The target is a DUF3768 domain-containing protein from Hyphomicrobiales.

Target sequence: MSNDPAIVAKIRELNDQLRTTATGGKIVIVGALSGQPLSEHAAALSHVRRFDKFDEGNDPYGEHDFGAFEIDGQRYHWKIDYFALDEMSGSEHPEDPNVTVRVLSIYYAEDQ

Starting antibody Fv, each chain numbered sequentially: VH: EVQLVESGGGLVQPGGSLRLSCAASGFTFSDYSMTWVRQAPGKGLEWVSVIFKDGNTYYADSVKGRFTISRHNSKNTLFLQMNSLRAEDTAVYYCARLFGNDVMEVWGQGTTVTVSS VL: DIQMTQSPSSLSASVGDRVTITCRASQSVDIDLNWYQQKPGKAPKLLIFAGPLLATGAPSRFSGSGSGTDFTLTISSLQPEDFATYYCQQNYGEPPWTFGQGTKLEIK

Predicted complex (target, then binder):
Amino acid sequence: MSNDPAIVAKIRELNDQLRTTATGGKIVIVGALSGQPLSEHAAALSHVRRFDKFDEGNDPYGEHDFGAFEIDGQRYHWKIDYFALDEMSGSEHPEDPNVTVRVLSIYYAEDQ
Amino acid sequence: EVQLVESGGGLVQPGGSLRLSCAASGFTFSDYSMTWVRQAPGKGLEWVSVIFKDGNTYYADSVKGRFTISRHNSKNTLFLQMNSLRAEDTAVYYCARLFGNDVMEVWGQGTTVTVSS
Amino acid sequence: DIQMTQSPSSLSASVGDRVTITCRASQSVDIDLNWYQQKPGKAPKLLIFAGPLLATGAPSRFSGSGSGTDFTLTISSLQPEDFATYYCQQNYGEPPWTFGQGTKLEIK
């Protein structure tokens, strides 16, 4: 695990780029949410794009790789995972987009 | 099952008129905005007109003043009145149901309009 | 009007290939960008909407990426049923809503 502040800052930059602009990775709807109407998928994505409630409790390493939000009493999570290019193992270098497949998943909190 | 079925296409001379229908089933028709999209032979897709669920309408510049979109909510039917037809109006015409007023989620199979002398 | 330009206009690929199709808007459309698949003699089918979101029934091998003016459709491992024409379409704000010219994907 790297504690290098420059590496963490790069990871955060890439994660924020994916979350807010849908670039540099994949965004997928998973779990029970995937079977819901497309209007709910669109609403969930909108909340993920606007998410800004990072704090030491939910983002202790500063990577901006997880968040929780609520719409009309339903709780959601989003998270970013870093895969190697084969998408079957973890990336050895999450800060390097040339060797990393970055995936943002959106799902119901209870499906965690 | 959600279905859209277009009808009313055919052969018409330049300057003529034609009325297309789109029969909808399997959903509450009045809750959805509806659109027409056309595709000339061997060409890409072109948006033609939209009628929103609140009744507002918009038209592509190529058809403004000649085409009128309308709907009968009680009969689950969308219409396109096409007047002053031109050869460039030759196309397959699709109706589509909009998700969120602007995403063409469900499409009919199309009806063919041929404008030729 | 917002012009949508697809690249390439056509390509040949083999089953199992990774395929990338691009779409460029003449001005920002934020993430209001959809992708449609059309097979010969058939109506278009919504594949991807609102940027990266899969439509109901769309296979997970399809993905959308991008915002603003530059967008990408990717097929991770091409299947025989994926040979079709693909269209991007912006639905930013009020009409007119415009389509790209299409990208025809053929068997190599």

Nothing here was measured: all structures and binding effects are computed predictions.

What do heavy F99R, light I31T and light L53S do to predicted affinity? In the starting design, our first reference, heavy F99 rests on target L38 and S39, light I31 on target R49, and light L53 on target I29, H41 and L45.

Result: They reduce it sharply. The pose shifts, and none of the new residues holds a steady contact. Replacing three hydrophobic side chains with polar ones probably removes the anchors.

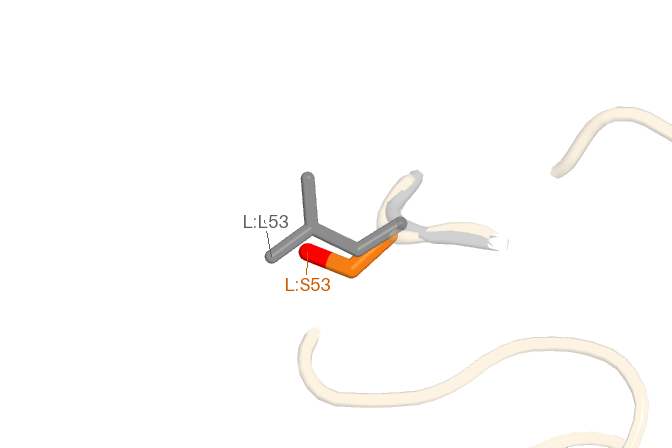
Light L53S, with the old binder laid onto the new pose and no target residue near enough to draw; close-ups show old side chains gray, new ones orange and target residues blue. Each close-up shows one of several predicted models, with close polar atoms joined by dashes; the description keeps to bonds found in a majority of the models.

Which is predicted to bind more strongly, the reference or a variant with heavy F99L, light I31V and light L54V? Heavy F99 meets target L38 and S39, light I31 meets target R49, and light L54 grazes target L38.

Result: The reference, by far. All three positions keep their partners, so the contacts do not explain the drop.

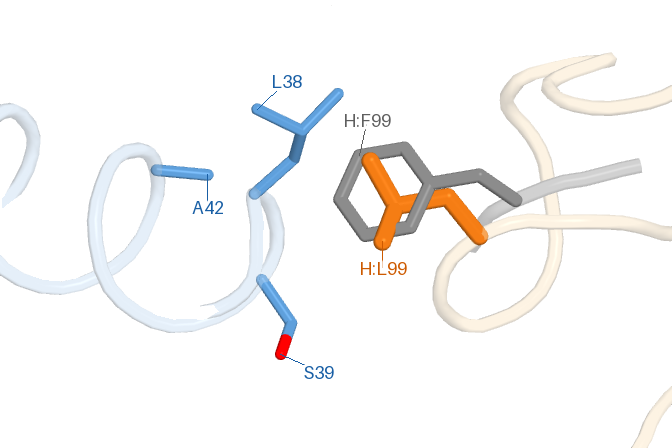
Heavy F99L beside target L38, S39 and A42.

What is the predicted binding consequence of heavy F99L, light F49L and light L53I? Heavy F99 and light F49 share target L38, while light L53 covers target I29, H41 and L45.

Result: Decline, and a steep one. No reliable pose emerges. The swaps all stay hydrophobic, which suggests that shape matters too.

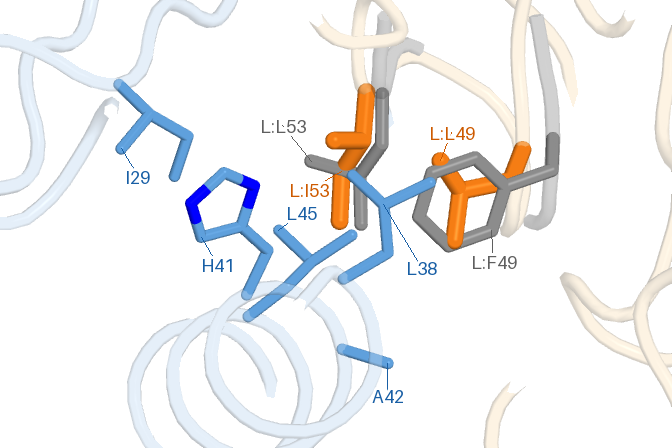
Light L53I and F49L with target I29, L38, H41, A42 and L45.

Do heavy F99L, heavy D102N and light I31F make a better or worse predicted binder? Heavy F99 lies against target L38 and S39, heavy D102 has no stable partner, and light I31 touches target R49.

Result: A better one, and it becomes the reference with all three swaps. Heavy L99 keeps both partners and N102 still has none, while light F31 spans target T21, A22 and R49. The ring's broader coverage may outweigh the loss of light D30's salt bridge to target R49 and light S65's hydrogen bond to target A22.

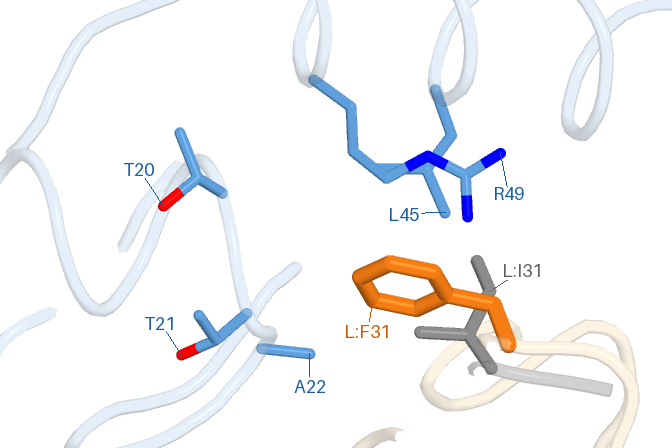
Light I31F with target T20, T21, A22, L45 and R49.

Is predicted binding worse or better with heavy L99F, light F49V and light A50Q? Heavy L99 contacts target L38 and S39, light F49 contacts target L38, and light A50 brushes target L45.

Result: Much worse. Heavy F99 and light V49 keep those partners, and light Q50 just reaches target A42. The contacts say little, though valine may cover target L38 less fully than a ring.

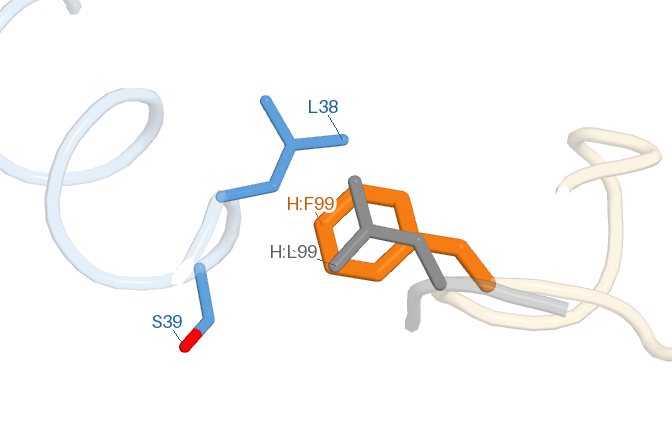
Heavy L99F next to target L38 and S39.

Light A50Q, P52A and T56P would impair predicted recognition: true? Light P52 nestles among target A22, I27 and L45, while light A50 and T56 skim target L45 and L38, respectively.

Result: True, severely. Light Q50 gains target A42 and light P56 presses on target L38, but light A52 retains only target I27, and two contacts elsewhere disappear. Proline's rigid ring probably fills its site better than alanine.

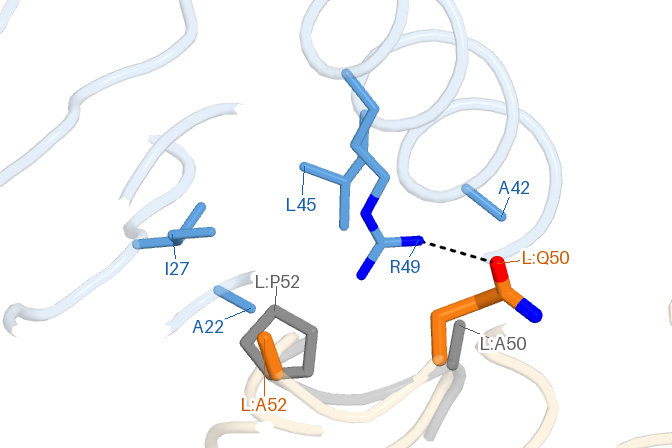
Light P52A and A50Q with target A22, I27, A42, L45 and R49.

How do light F49Y, P52R and L53F affect predicted affinity? The old residues touch, in turn, target L38; target A22, I27 and L45; and target I29, H41, A42 and L45.

Result: They lower it greatly, leaving no dependable pose. Three larger side chains, one charged, may overcrowd this mostly hydrophobic patch.

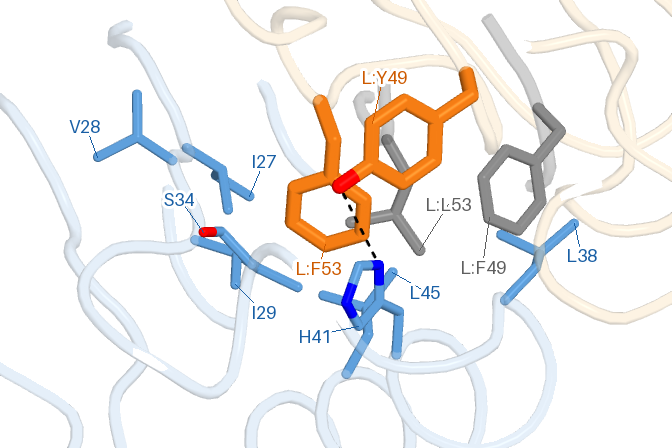
Light L53F and F49Y with target I27, V28, I29, S34, L38, H41 and L45.

How does a variant with light A50W, L53T and T56V rank against the reference in predicted binding? Light L53 sits on target I29, H41, A42 and L45, while light A50 and T56 only graze target L45 and L38.

Result: The reference is far stronger, and the variant cannot be placed with confidence. Tryptophan may be too bulky here, and threonine too short and polar to replace leucine.

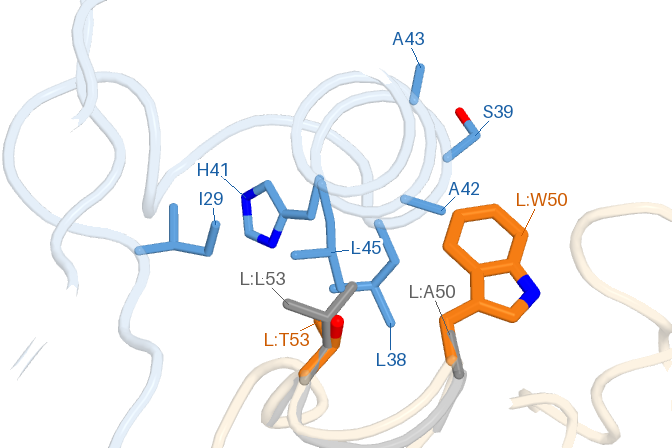
Light L53T and A50W, laid onto the earlier design's pose, with target I29, L38, S39, H41, A42, A43 and L45.

What verdict describes the predicted binding effect of heavy L99F, light F31N and light F49N? Heavy L99 meets target L38 and S39, light F31 meets target T21, A22 and R49, and light F49 meets target L38.

Result: Decline. It is large, and the pose is uncertain. Small polar amides likely cannot supply the packing surface of the two light-chain rings.

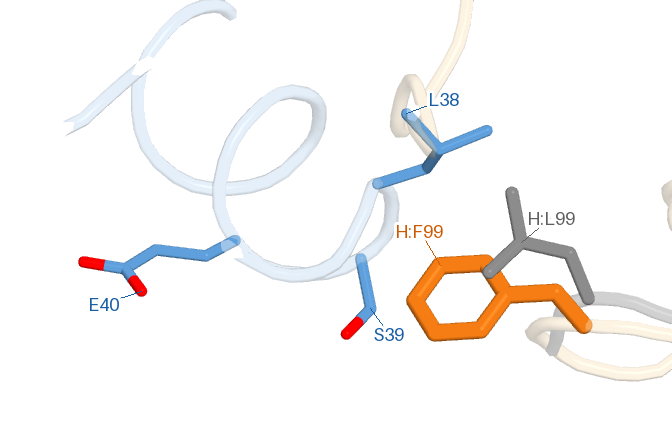
Heavy L99F, laid onto the earlier design's pose, with target L38, S39 and E40.

Would heavy E105Y, light F49L and light L54M make this a better or worse binder in the prediction? Heavy E105 and light F49 lean on target L38, which light L54 hardly reaches.

Result: A far worse binder, with no trustworthy pose. Changing three neighbours of target L38 may spoil the fit around it, though no swap can be singled out.

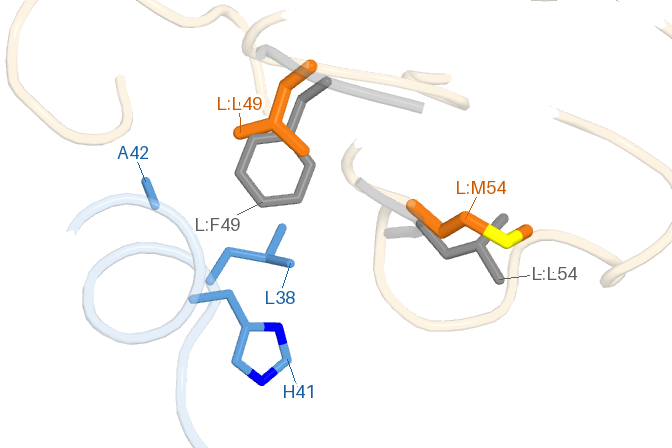
Light F49L and L54M with target L38, H41 and A42.

Is modelled binding worse or better with light F31W, A50S and L53M? Light F31 covers target T21, A22 and R49, light A50 brushes target L45, and light L53 covers target I29, H41, A42 and L45.

Result: Far worse. Light W31 adds target R19, T20, I27 and L45, hydrogen-bonding to the T20 backbone, and light D30 regains its salt bridge. Light S50 still brushes target L45, but light M53 loses target H41 and A42. That loss may be costly; a wider footprint evidently guarantees nothing.

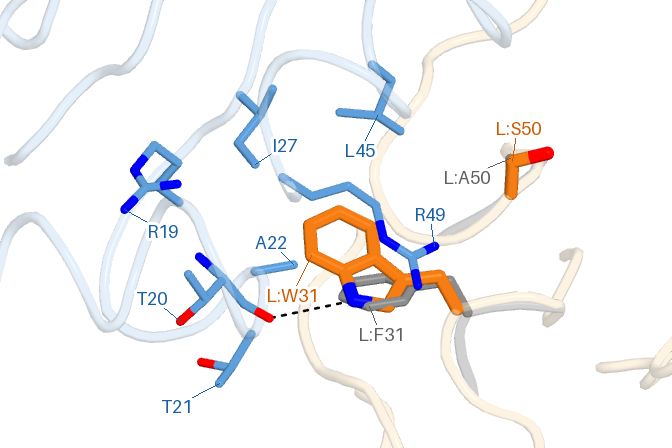
Light F31W and A50S with target R19, T20, T21, A22, I27, L45 and R49.

Is it true that heavy N56D, heavy L99S and light A55L would impair predicted recognition? Heavy N56 has no steady partner, heavy L99 touches target L38 and S39, and light A55 scarcely reaches target L38.

Result: Not true; it improves, and this variant becomes the reference with all three swaps. Heavy D56 makes no stable contact, while heavy S99 and light L55 both pack against target L38. Heavy N101 now meets target S39 and hydrogen-bonds to its backbone, and light F49 gains target H41, though light L53 loses target A42. Plausibly, leucine fills a gap while serine makes room for the heavy loop to settle.

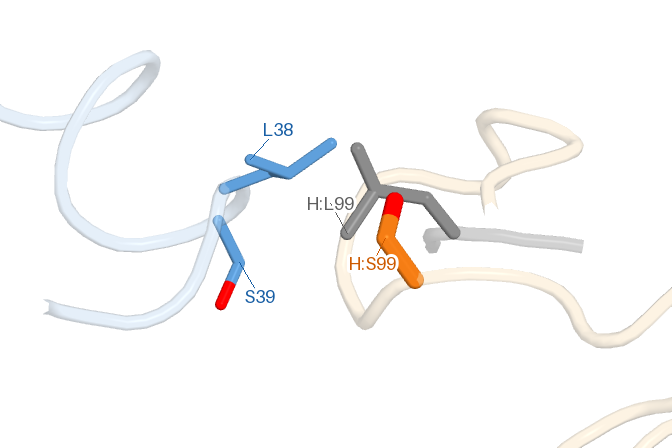
Heavy L99S beside target L38 and S39.

What happens to predicted affinity with heavy S99L, heavy G100N and light L55M? Heavy S99 and light L55 flank target L38, and heavy G100 skims target S39.

Result: It falls a long way. Heavy L99 and light M55 still touch target L38, L99 adds target S39, and heavy N100 grazes target S39 and A42. However, heavy N101 loses its hold on target S39, and light F49 loses target H41. Extra bulk may displace the heavy loop.

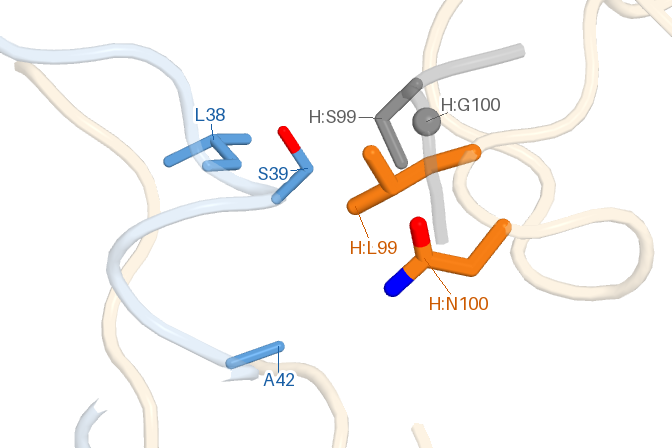
Heavy S99L and G100N with target L38, S39 and A42.

Which should bind more strongly, by prediction: the reference or a variant with light D30E, F31L and L53S? In the reference, light D30 forms a salt bridge with target R49, light F31 covers target T21, A22, L45 and R49, and light L53 covers target I29, H41 and L45.

Result: The reference, by a wide margin; the variant has no convincing pose. Glutamate preserves the charge, so shrinking two hydrophobic anchors seems the likelier cause.

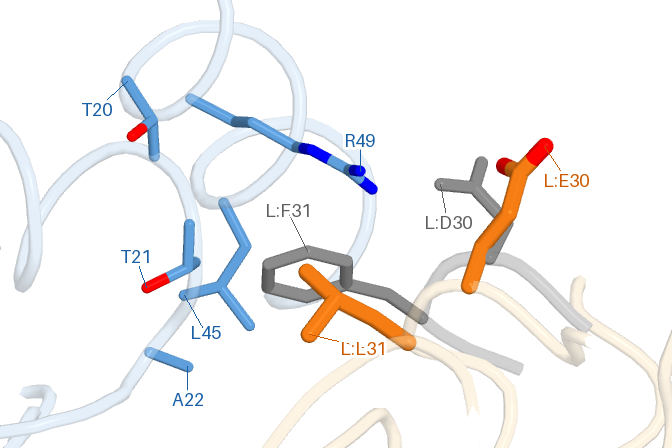
Light F31L and D30E with target T20, T21, A22, L45 and R49.

What do heavy G100S, light L53G and light L55I mean for computed binding? Heavy G100 grazes target S39, light L53 rests on target I29, H41 and L45, and light L55 on target L38.

Result: Decline, a large one. Heavy S100, light G53 and light I55 only brush target S39, L45 and L38, respectively, while heavy S99 and N101 release target L38 and S39. Removing the side chain at light 53 probably leaves a cavity.

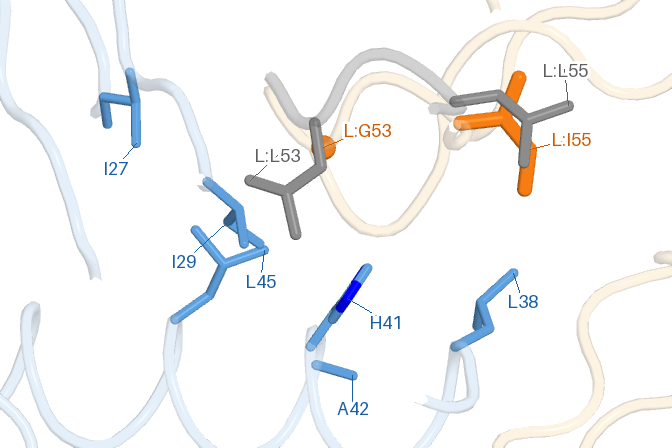
Light L53G and L55I with target I27, I29, L38, H41, A42 and L45.

Is the predicted binder better or worse for light F49W, P52H and L55Y? Light F49 contacts target L38 and H41, light P52 contacts target A22, I27 and L45, and light L55 contacts target L38.

Result: Much worse. Those contacts persist and light W49 adds target A42, but the hydrogen bonds from heavy N101 to target S39 and light T56 to target S34 vanish. Larger rings may nudge the interface out of alignment.

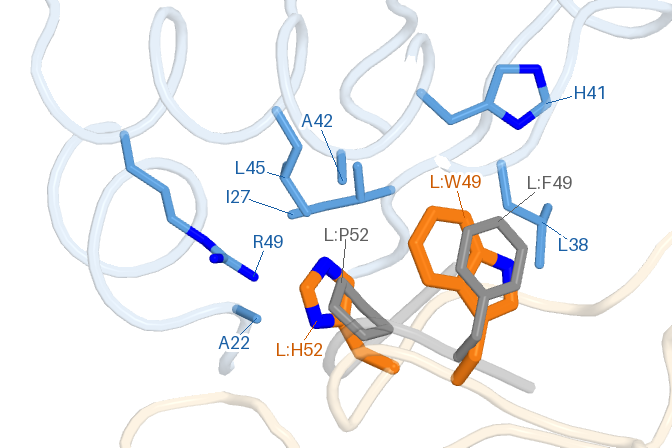
Light P52H and F49W with target A22, I27, L38, H41, A42, L45 and R49.

Is expected binding worse or better with heavy N101S, light F31L and light T56R? Heavy N101 touches target S39 and A42 and hydrogen-bonds to the S39 backbone. Light F31 spans target T21, A22, L45 and R49, and light T56 hydrogen-bonds to the target S34 backbone.

Result: Worse. Heavy S101 keeps only its packing on target S39, light L31 keeps only target L45 and R49, and light R56 lies against target G35. Light S65 regains its bond to target A22, which apparently cannot offset two lost hydrogen bonds and reduced packing.

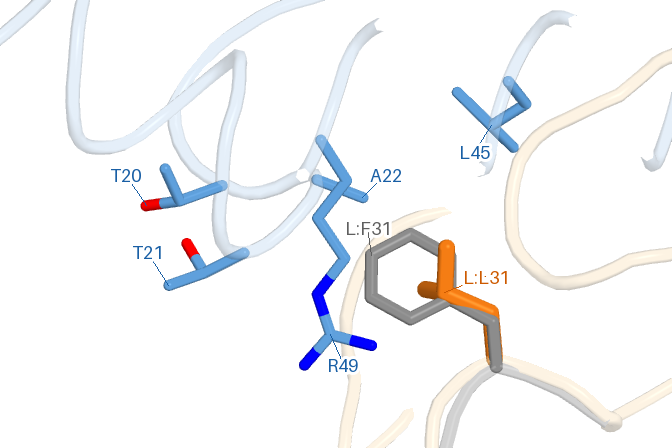
Light F31L with target T20, T21, A22, L45 and R49.

Heavy G100L, light F31H and light L53F would impair modelled recognition: true? Heavy G100 skims target S39, light F31 covers target T21, A22, L45 and R49, and light L53 covers target I29, H41 and L45.

Result: True, and heavily, with no reliable pose. Leucine and phenylalanine may crowd their sites, while histidine offers a smaller, more polar ring than the one it replaces.

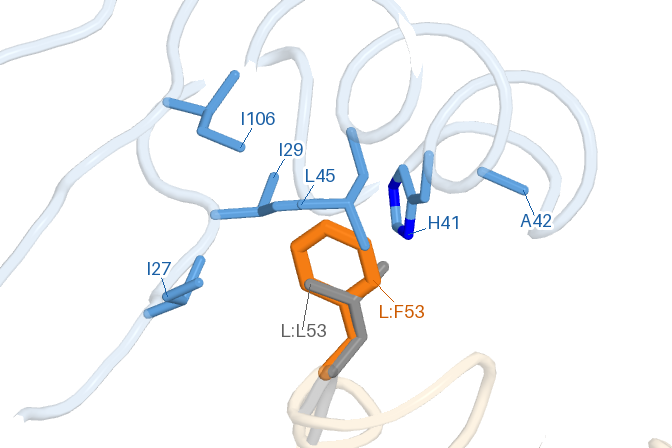
Light L53F with target I27, I29, H41, A42, L45 and I106.

The best design overall carries heavy N56D, F99S and D102N with light I31F and A55L. It is predicted to bind far better than the start, with a confidently modelled interface.

Final sequence: VH: EVQLVESGGGLVQPGGSLRLSCAASGFTFSDYSMTWVRQAPGKGLEWVSVIFKDGDTYYADSVKGRFTISRHNSKNTLFLQMNSLRAEDTAVYYCARLSGNNVMEVWGQGTTVTVSS VL: DIQMTQSPSSLSASVGDRVTITCRASQSVDFDLNWYQQKPGKAPKLLIFAGPLLLTGAPSRFSGSGSGTDFTLTISSLQPEDFATYYCQQNYGEPPWTFGQGTKLEIK

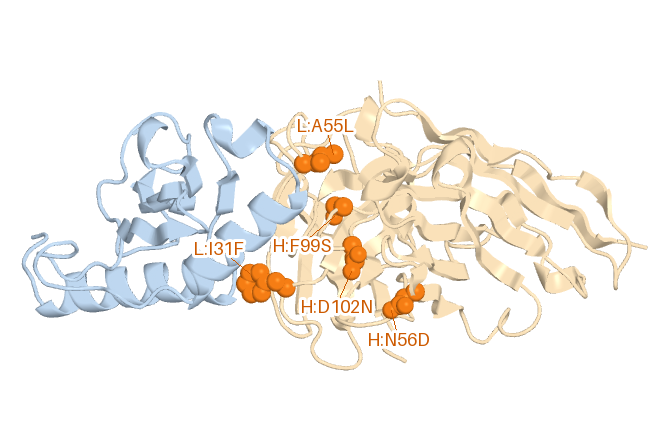
The final complex, target pale blue and binder pale orange, with side chains that differ from the start as orange spheres.

What does this target want from a binder? The predictions favor closely fitted hydrophobic side chains, mostly from the light chain: F31 across target T21, A22, L45 and R49; P52 against target A22, I27 and L45; L53 against target I29, H41 and L45; and F49 and L55 around target L38. On the heavy chain, they favor small S99 and G100, with N101 bonding to the target S39 backbone. Around this core, light D30 pairs with target R49, and light T56, G66 and S67 hydrogen-bond to the backbone of target S34, A22 and T21, respectively.

Swaps always came in threes, so individual preferences remain inferences. Still, every variant that altered light F49, A50, P52 or L53 fared far worse, even with similar side chains. The predictions argue against making this core polar, hollowing it out, or enlarging it merely to add contacts.